# Shaping a nanobody against a gammaproteobacterial toxin

The target is a toxin from Gammaproteobacteria, or possibly one domain of it: MVNKAYTYSKLAAQDLIDIYLYTAQTWGQKQADIYDTVLERAVILLADSSSLGRTCDDIKTGYRRFEHEHHIIFYRKREKDIFIIRILHKSMDIQQHILS

The starting binder is this nanobody, numbered sequentially along its chain: QVQLQESGGGLVQAGGSLRLSCAASGRTVSGNAMGWYRQAPGKERELVATINSSGITVYADSVRGRFTIARDNAKNTVYLQMNSLNPEDTAVYYCNAVIRDLGRLTGDRYWGQGTQVTVSS

Folding the sequences together gives this model.
Amino acid sequence: MVNKAYTYSKLAAQDLIDIYLYTAQTWGQKQADIYDTVLERAVILLADSSSLGRTCDDIKTGYRRFEHEHHIIFYRKREKDIFIIRILHKSMDIQQHILS
Amino acid sequence: QVQLQESGGGLVQAGGSLRLSCAASGRTVSGNAMGWYRQAPGKERELVATINSSGITVYADSVRGRFTIARDNAKNTVYLQMNSLNPEDTAVYYCNAVIRDLGRLTGDRYWGQGTQVTVSS
Repeated sequence: MVNKAYTYSKLAAQDLIDIYLYTAQTWGQKQADIYDTVLERAVILLADSSSLGRTCDDIKTGYRRFEHEHHIIFYRKREKDIFIIRILHKSMDIQQHILS
Repeated sequence: QVQLQESGGGLVQAGGSLRLSCAASGRTVSGNAMGWYRQAPGKERELVATINSSGITVYADSVRGRFTIARDNAKNTVYLQMNSLNPEDTAVYYCNAVIRDLGRLTGDRYWGQGTQVTVSS
């Protein structure tokens, strides 16, 4: 490998699957493909500029959040990449879903 | 695996233009974000421009309005049109792709070897 840009937690990877399936069921596969690309673009942007997200130490020390479209990307900085903790819908009870 | 090959660099006078190309081989990259970065002597590598799979572009402030990134998916190639060049654009220009394989948790950056652009005053 050349070098890492980002890493998903197992829960964040499942969040992406859930978002894709919900979007495909609700608006069709074409829209799901488009939105999946939109979310990946946001993750890559954060990997290039990891301070774009707001700090949210009130949830957990070192966590940052970045709102994009209908979802919030929760991540933390690491030495050589960013670590994507969760990708949760704006309407969710964020503390309940992150801390559980 | 993907291999990225840059071309089109060279020596140009200030105010001139160059077009860089980045040909990808080993896999189709139409579904991936692609970009151009540059590194001048004694400086860190910096973002110049990116283009995602849907054609959305982002530019560094220092090149906005002068540089244009485009992709040609039929040729598996990304271009950087550089106009109104000035000596501060002198650098090695690198093409990159960010790829996450199915079932993997990590997105990795793949880099080309770079092409030198030198702008003389």

All structures and binding outcomes here are predictions, with no experimental measurements behind them.

## CDR3 and CDR2 against the target helix

Is p.Val98Pro, in the binder's CDR3 loop, deleterious to predicted binding?

Yes, it is predicted to be deleterious. Binder Val98 rests against Ile44 on a target helix, whereas the proline candidate cannot be placed reliably on the target. Proline restricts the backbone and lacks an amide hydrogen, so it may distort the base of the loop. The starting design remains the current lead.

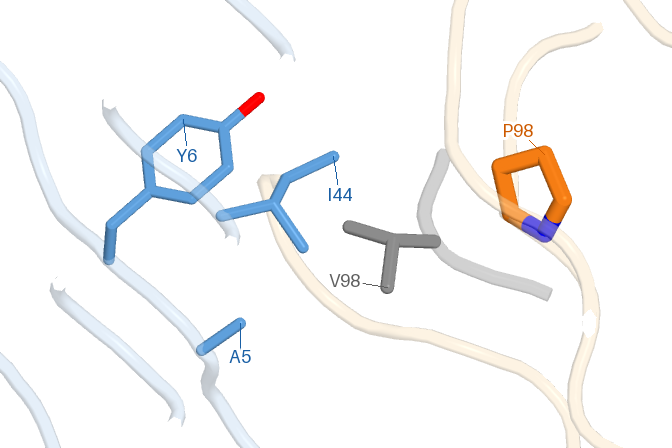
Close-up of p.Val98Pro laid onto the earlier pose, with the old side chain gray, the new one orange, and target Ala5, Tyr6 and Ile44 blue. Only one of the repeated predictions is pictured each time, with dashes for its possible hydrogen bonds; the text counts only contacts that most of the models share.

Will p.Val98Arg let the binder engage the target more strongly?

No, it is predicted to engage less strongly, and valine stays. No dependable binding arrangement emerges. A plausible reason is that a long, charged side chain suits the nonpolar surface of target Ile44 less well than valine does.

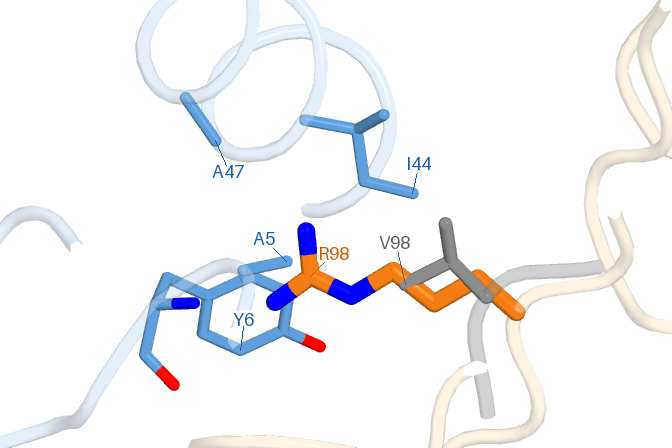
The p.Val98Arg replacement laid onto the earlier pose, with target Ala5, Tyr6, Ile44 and Ala47.

Does p.Val58Asp, in CDR2, make a better or a worse binder?

A far better binder, by prediction. Binder Val58 only grazes target Arg41, while aspartate forms a salt bridge with it. Elsewhere, binder Tyr37 settles against target Asp48, and binder Ser54 gains a hydrogen bond to target Thr37. Giving the arginine an oppositely charged partner probably drives the gain. This candidate becomes the current lead.

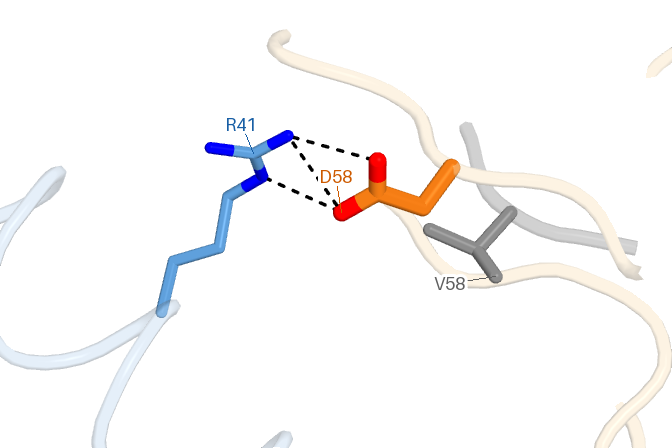
The p.Val58Asp replacement beside target Arg41.

## CDR3 along the target's N-terminal strand

Does p.Tyr110Gly strengthen the binder's hold on the target?

No, predicted binding gets much weaker, and the replacement is dropped. Binder Tyr110 lies against target Val2, but with glycine the complex has no trustworthy geometry. Besides removing the side chain, glycine frees the backbone, which may unsettle the adjoining stretch of CDR3 that pairs with the target's strand.

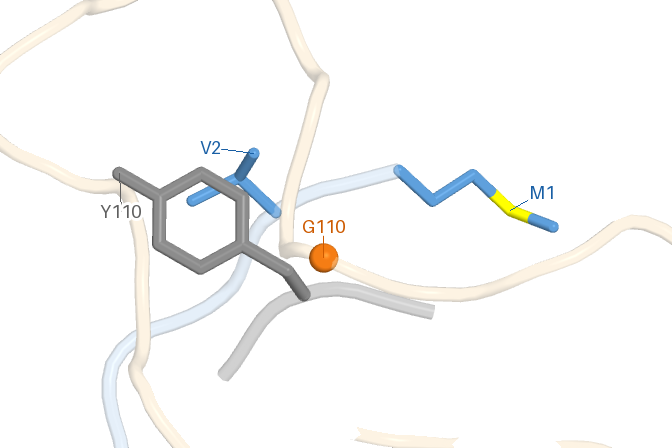
The p.Tyr110Gly replacement laid onto the earlier pose, with target Met1 and Val2.

Are p.Asp108Met and p.Arg109Leu together deleterious to binding?

Yes, they are predicted to be severely deleterious, and neither is kept. Binder position 108 moves from target Val2 to Ala5. Binder Arg109 has a backbone hydrogen bond with target Asn3, touches Ala5 and forms a salt bridge with Asp48. Leucine instead pairs with the backbone of target Lys4 and leans on Lys4 and Ile44.

The binder shifts, and its Tyr37 and Ser54 lose their links to target Asp48 and Thr37. New salt bridges, from binder Arg45 to target Asp48 and binder Arg100 to target Glu40, do not compensate. The lost arginine is a reasonable suspect, but this candidate cannot separate the replacements.

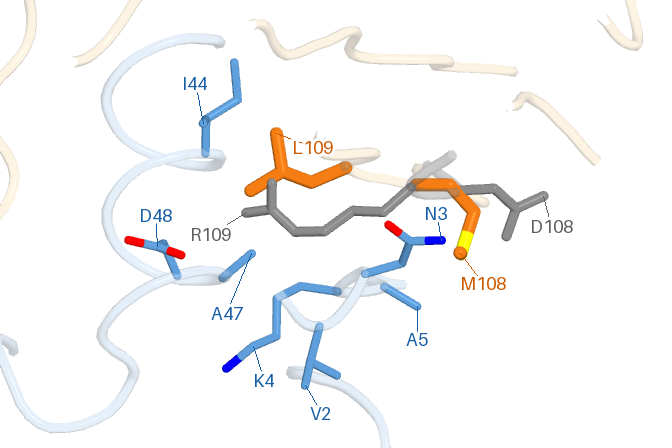
The p.Asp108Met and p.Arg109Leu replacements with target Val2 through Ala5, Ile44, Ala47 and Asp48.

Will p.Gly107Met let the binder engage the target more strongly?

No, modelled engagement is far weaker, so glycine stays. Binder Gly107 hydrogen-bonds, backbone to backbone, with target Ala5 and Tyr6. With methionine the binder docks differently, and that residue meets target Leu16, Ile17 and Tyr20. The close strand pairing probably leaves no room for so large a side chain.

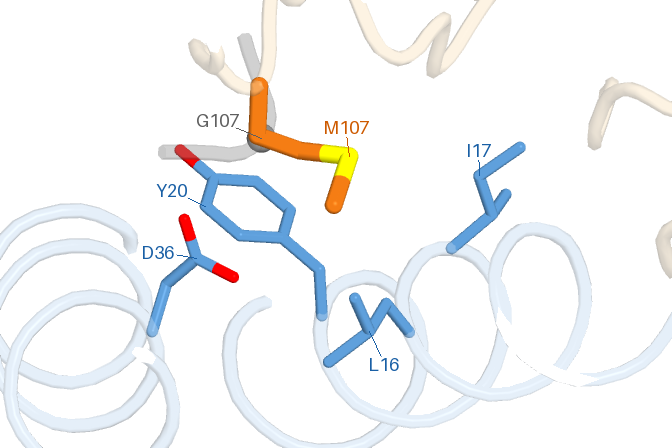
The p.Gly107Met replacement, with the earlier binder laid onto the candidate's pose, near target Leu16, Ile17, Tyr20 and Asp36.

## The edges of the interface

Does p.Ser53Asp, in CDR2, yield a better or a worse binder?

A worse binder is predicted, and the current lead stands. Binder Ser53 brushes target Thr37, while aspartate finds no lasting partner. Binder Asn52 now touches target Thr37, and binder Arg100 trades target Tyr6 for salt bridges with Asp36 and Glu40, but hydrogen bonds from binder Ser54 and Thr106 disappear. Added negative charge may be unwelcome near this acidic part of the target.

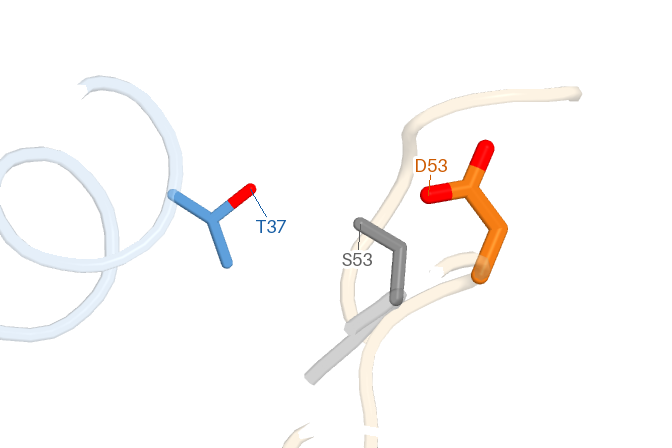
The p.Ser53Asp replacement beside target Thr37.

Does p.Thr57Asn tighten the binder's grip?

No, computed binding gets weaker, and threonine stays. Binder Thr57 makes only glancing contact with target Arg41, and asparagine makes none that persists. So small a change in contacts does not explain the loss.

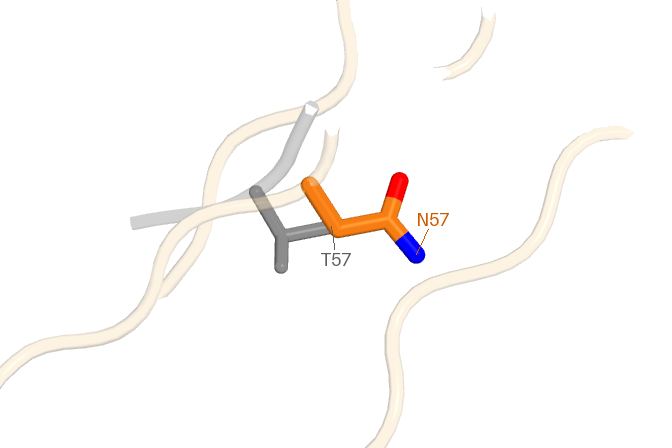
The p.Thr57Asn replacement, with no target residue near enough to draw.

Is combining p.Asn52Ser with p.Tyr110Ser deleterious to binding?

No, it is predicted to be advantageous, and both replacements enter the current lead. Binder Asn52 skims target Thr37 and Arg41, while serine skims only Thr37. At binder position 110, the ring's packing against target Val2 gives way to light contact with Met1 and Val2. Hydrogen bonds from binder Ser54 to target Thr37 and binder Thr106 to target Thr7 are lost.

These contacts do not account for the gain, and neither replacement can be credited alone. Position 110 evidently can do without a ring here, which fits the idea that glycine's drawback is flexibility.

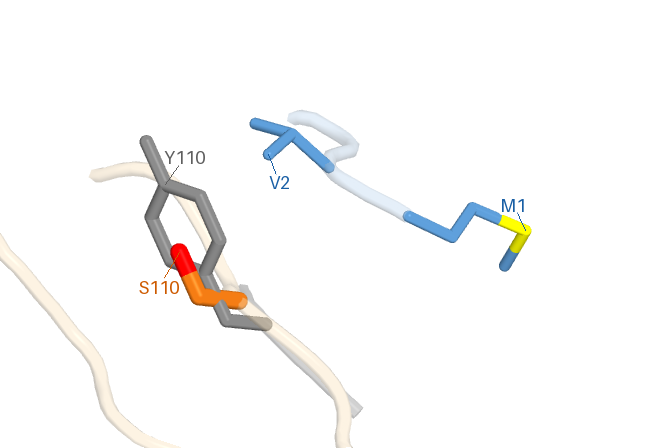
The p.Tyr110Ser replacement beside target Met1 and Val2.

## Across the strand and helix

Will p.Val98Phe with p.Arg104Glu let the binder engage more strongly?

No, it is expected to engage about as strongly, and neither is adopted. Phenylalanine, like valine, sits against target Ile44, suggesting that another hydrophobic side chain can serve there. Binder position 104 has no stable target contact with either charge. Gains elsewhere, including binder Leu102 against target Tyr8 and a salt bridge from binder Arg100 to target Asp36, bring no clear benefit.

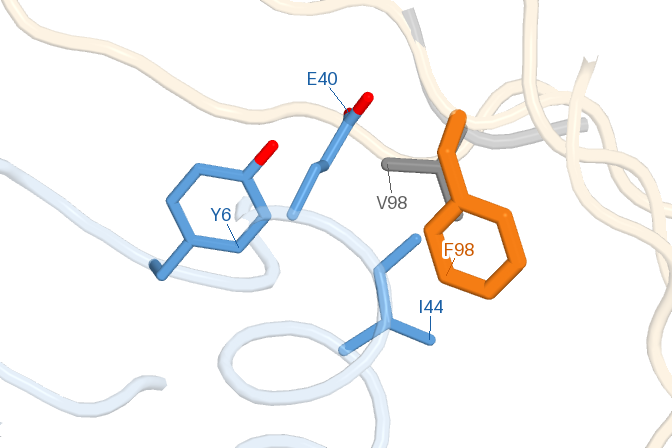
The p.Val98Phe replacement with target Tyr6, Glu40 and Ile44.

Would you expect p.Arg109Val to make a better or a worse binder?

A far worse binder is predicted, so arginine stays. The salt bridge to target Asp48 vanishes, backbone pairing slips from target Asn3 to Lys4, and valine nestles against target Tyr6 and Ile44 instead of Ala5. As the binder shifts, its Tyr37 leaves target Asp48 and its Ile56 leaves target Arg41. The leucine candidate shows the same slip, so Arg109 probably helps hold the paired strands in register.

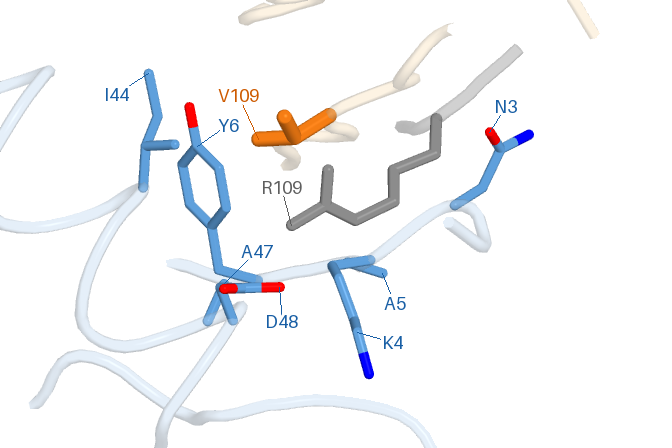
The p.Arg109Val replacement with target Asn3 through Tyr6, Ile44, Ala47 and Asp48.

Does p.Thr106Ser strengthen the binder's hold?

No, predicted binding stays roughly where it is, and the current lead is unchanged. Binder Thr106 touches target Thr7, whereas serine touches Lys4. Among other adjustments, binder Arg100 leaves target Tyr6 and Tyr8 for salt bridges with Asp36 and Glu40. Threonine's extra methyl group appears dispensable.

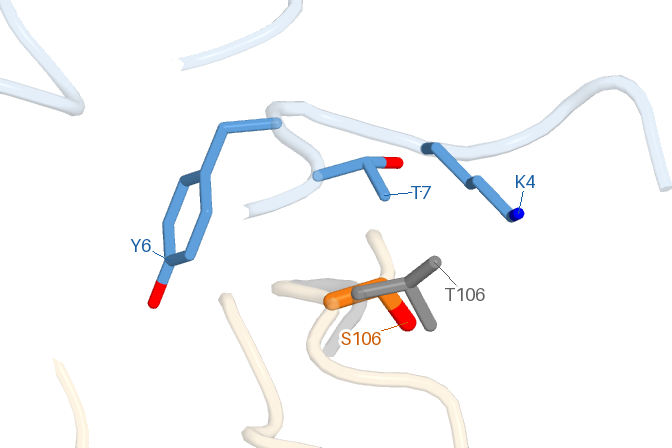
The p.Thr106Ser replacement with target Lys4, Tyr6 and Thr7.

Is p.Gly103Glu deleterious to binding?

No, it is predicted to be neutral, and it is not carried forward. Neither residue keeps in contact with the target, which may be why the added size and charge are tolerated. Binder Arg100 again leaves the target tyrosines, this time for Asp36, without a net change.

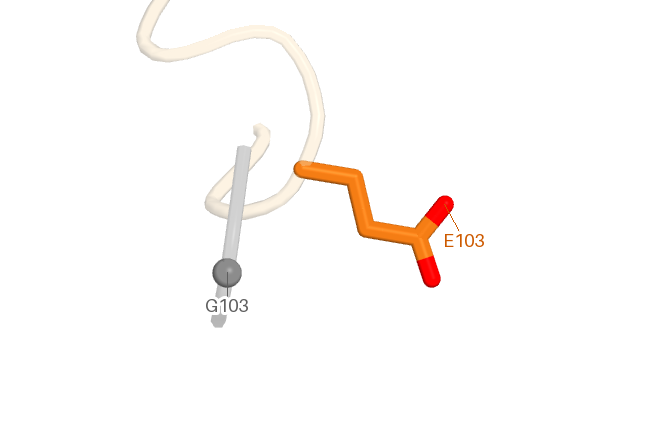
The p.Gly103Glu replacement, with the earlier binder laid onto the candidate's pose and no target residue near enough to draw.

Will p.Ala33Phe, in CDR1, together with p.Ile56Val let the binder engage more strongly?

No, modelled engagement is about as strong, and neither is kept. Binder Ala33 scarcely reaches target Ile44, while phenylalanine spreads over target Thr37, Glu40, Arg41 and Ile44. However, the shorter residue at binder position 56 loses target Arg41. Backbone bonds from binder Gly107 to target Ala5 and binder Arg109 to target Asn3 also go. The added packing may be offset by these losses.

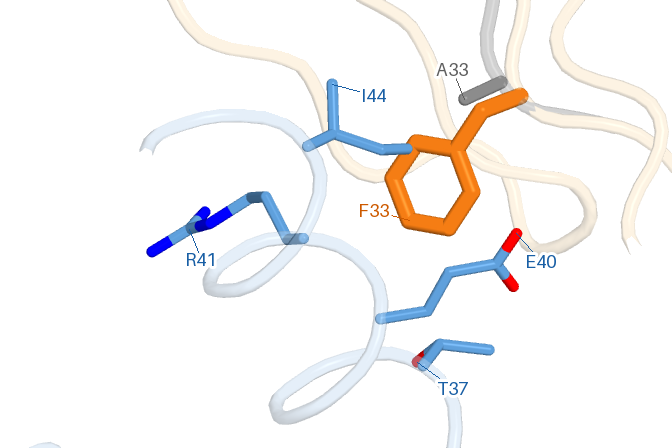
The p.Ala33Phe replacement with target Thr37, Glu40, Arg41 and Ile44.

Does p.Arg100Tyr turn this into a better or a worse binder?

A better binder is predicted, and it becomes the current lead. Both residues lie against target Tyr6 and Tyr8. With tyrosine present, binder Leu105 also reaches target Ala13, and binder Arg109 adds packing against target Asn3. An aromatic ring probably suits this aromatic patch better than a flexible arginine, which favors acidic partners in several other candidates.

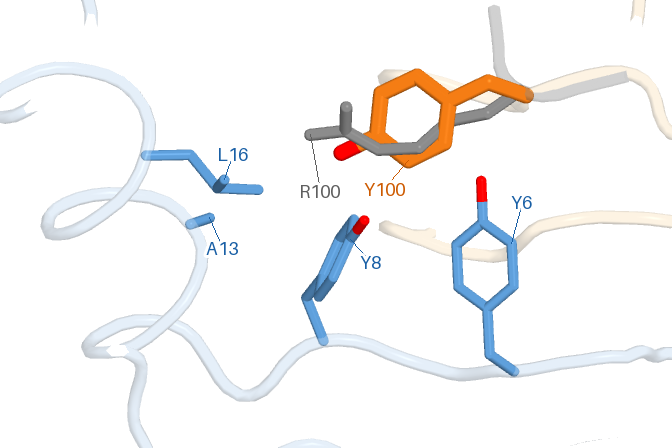
The p.Arg100Tyr replacement with target Tyr6, Tyr8, Ala13 and Leu16.

Do p.Ala33Phe and p.Val98Phe together strengthen the binder's hold?

No, predicted binding gets much weaker, and both are discarded. In the current lead, binder Ala33 just reaches target Ile44 and binder Val98 rests on it; this candidate has no reliable placement. Each phenylalanine appears separately in a neutral candidate, so two rings may crowd the same space. That remains an inference, especially as binder Tyr100 is now present too.

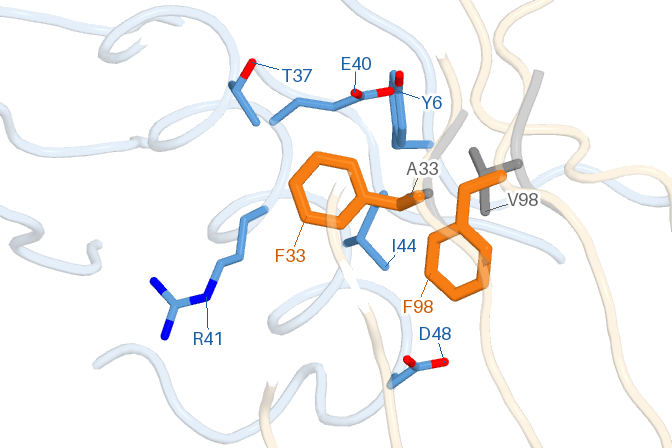
The p.Ala33Phe and p.Val98Phe replacements laid onto the earlier pose, with target Tyr6, Thr37, Glu40, Arg41, Ile44 and Asp48.

## The whole interface

The best design carries p.Asn52Ser, p.Val58Asp, p.Arg100Tyr and p.Tyr110Ser. It is predicted to bind far better than the start, with a confidently modelled interface.

Its sequence is: QVQLQESGGGLVQAGGSLRLSCAASGRTVSGNAMGWYRQAPGKERELVATISSSGITDYADSVRGRFTIARDNAKNTVYLQMNSLNPEDTAVYYCNAVIYDLGRLTGDRSWGQGTQVTVSS

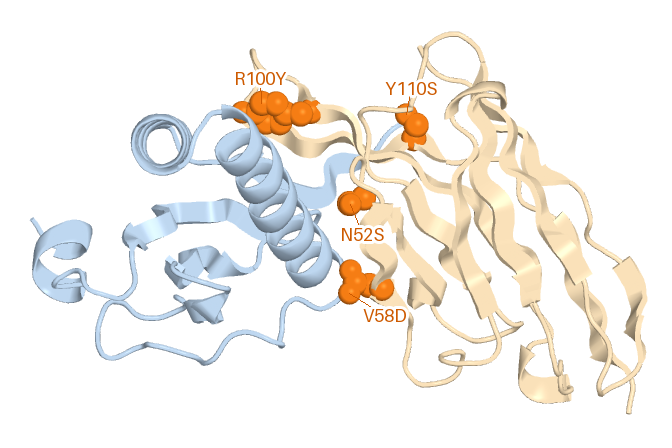
The final complex, with the target pale blue, the binder pale orange, and side chains that differ from the start as orange spheres.

The predictions favor a binder whose CDR3 pairs with the target's N-terminal strand through the backbones of Leu105, Gly107 and Arg109. Glycine suits the close approach at 107, and arginine at 109 supplies a charge partner for target Asp48. Binder framework residues Tyr37 and Trp111 add hydrogen bonds to target Asp48 and Asn3, respectively.

Around that strand, they favor an acidic side chain at binder position 58 facing target Arg41, with binder Ile56 alongside, an aromatic one at 100 against target Tyr6 and Tyr8, and a hydrophobic one at 98 on target Ile44.

Within the binder, they disfavor bulk at 107, aliphatic residues at 109, glycine at 110, proline or arginine at 98, aspartate at 53, asparagine at 57, and phenylalanines at both 33 and 98.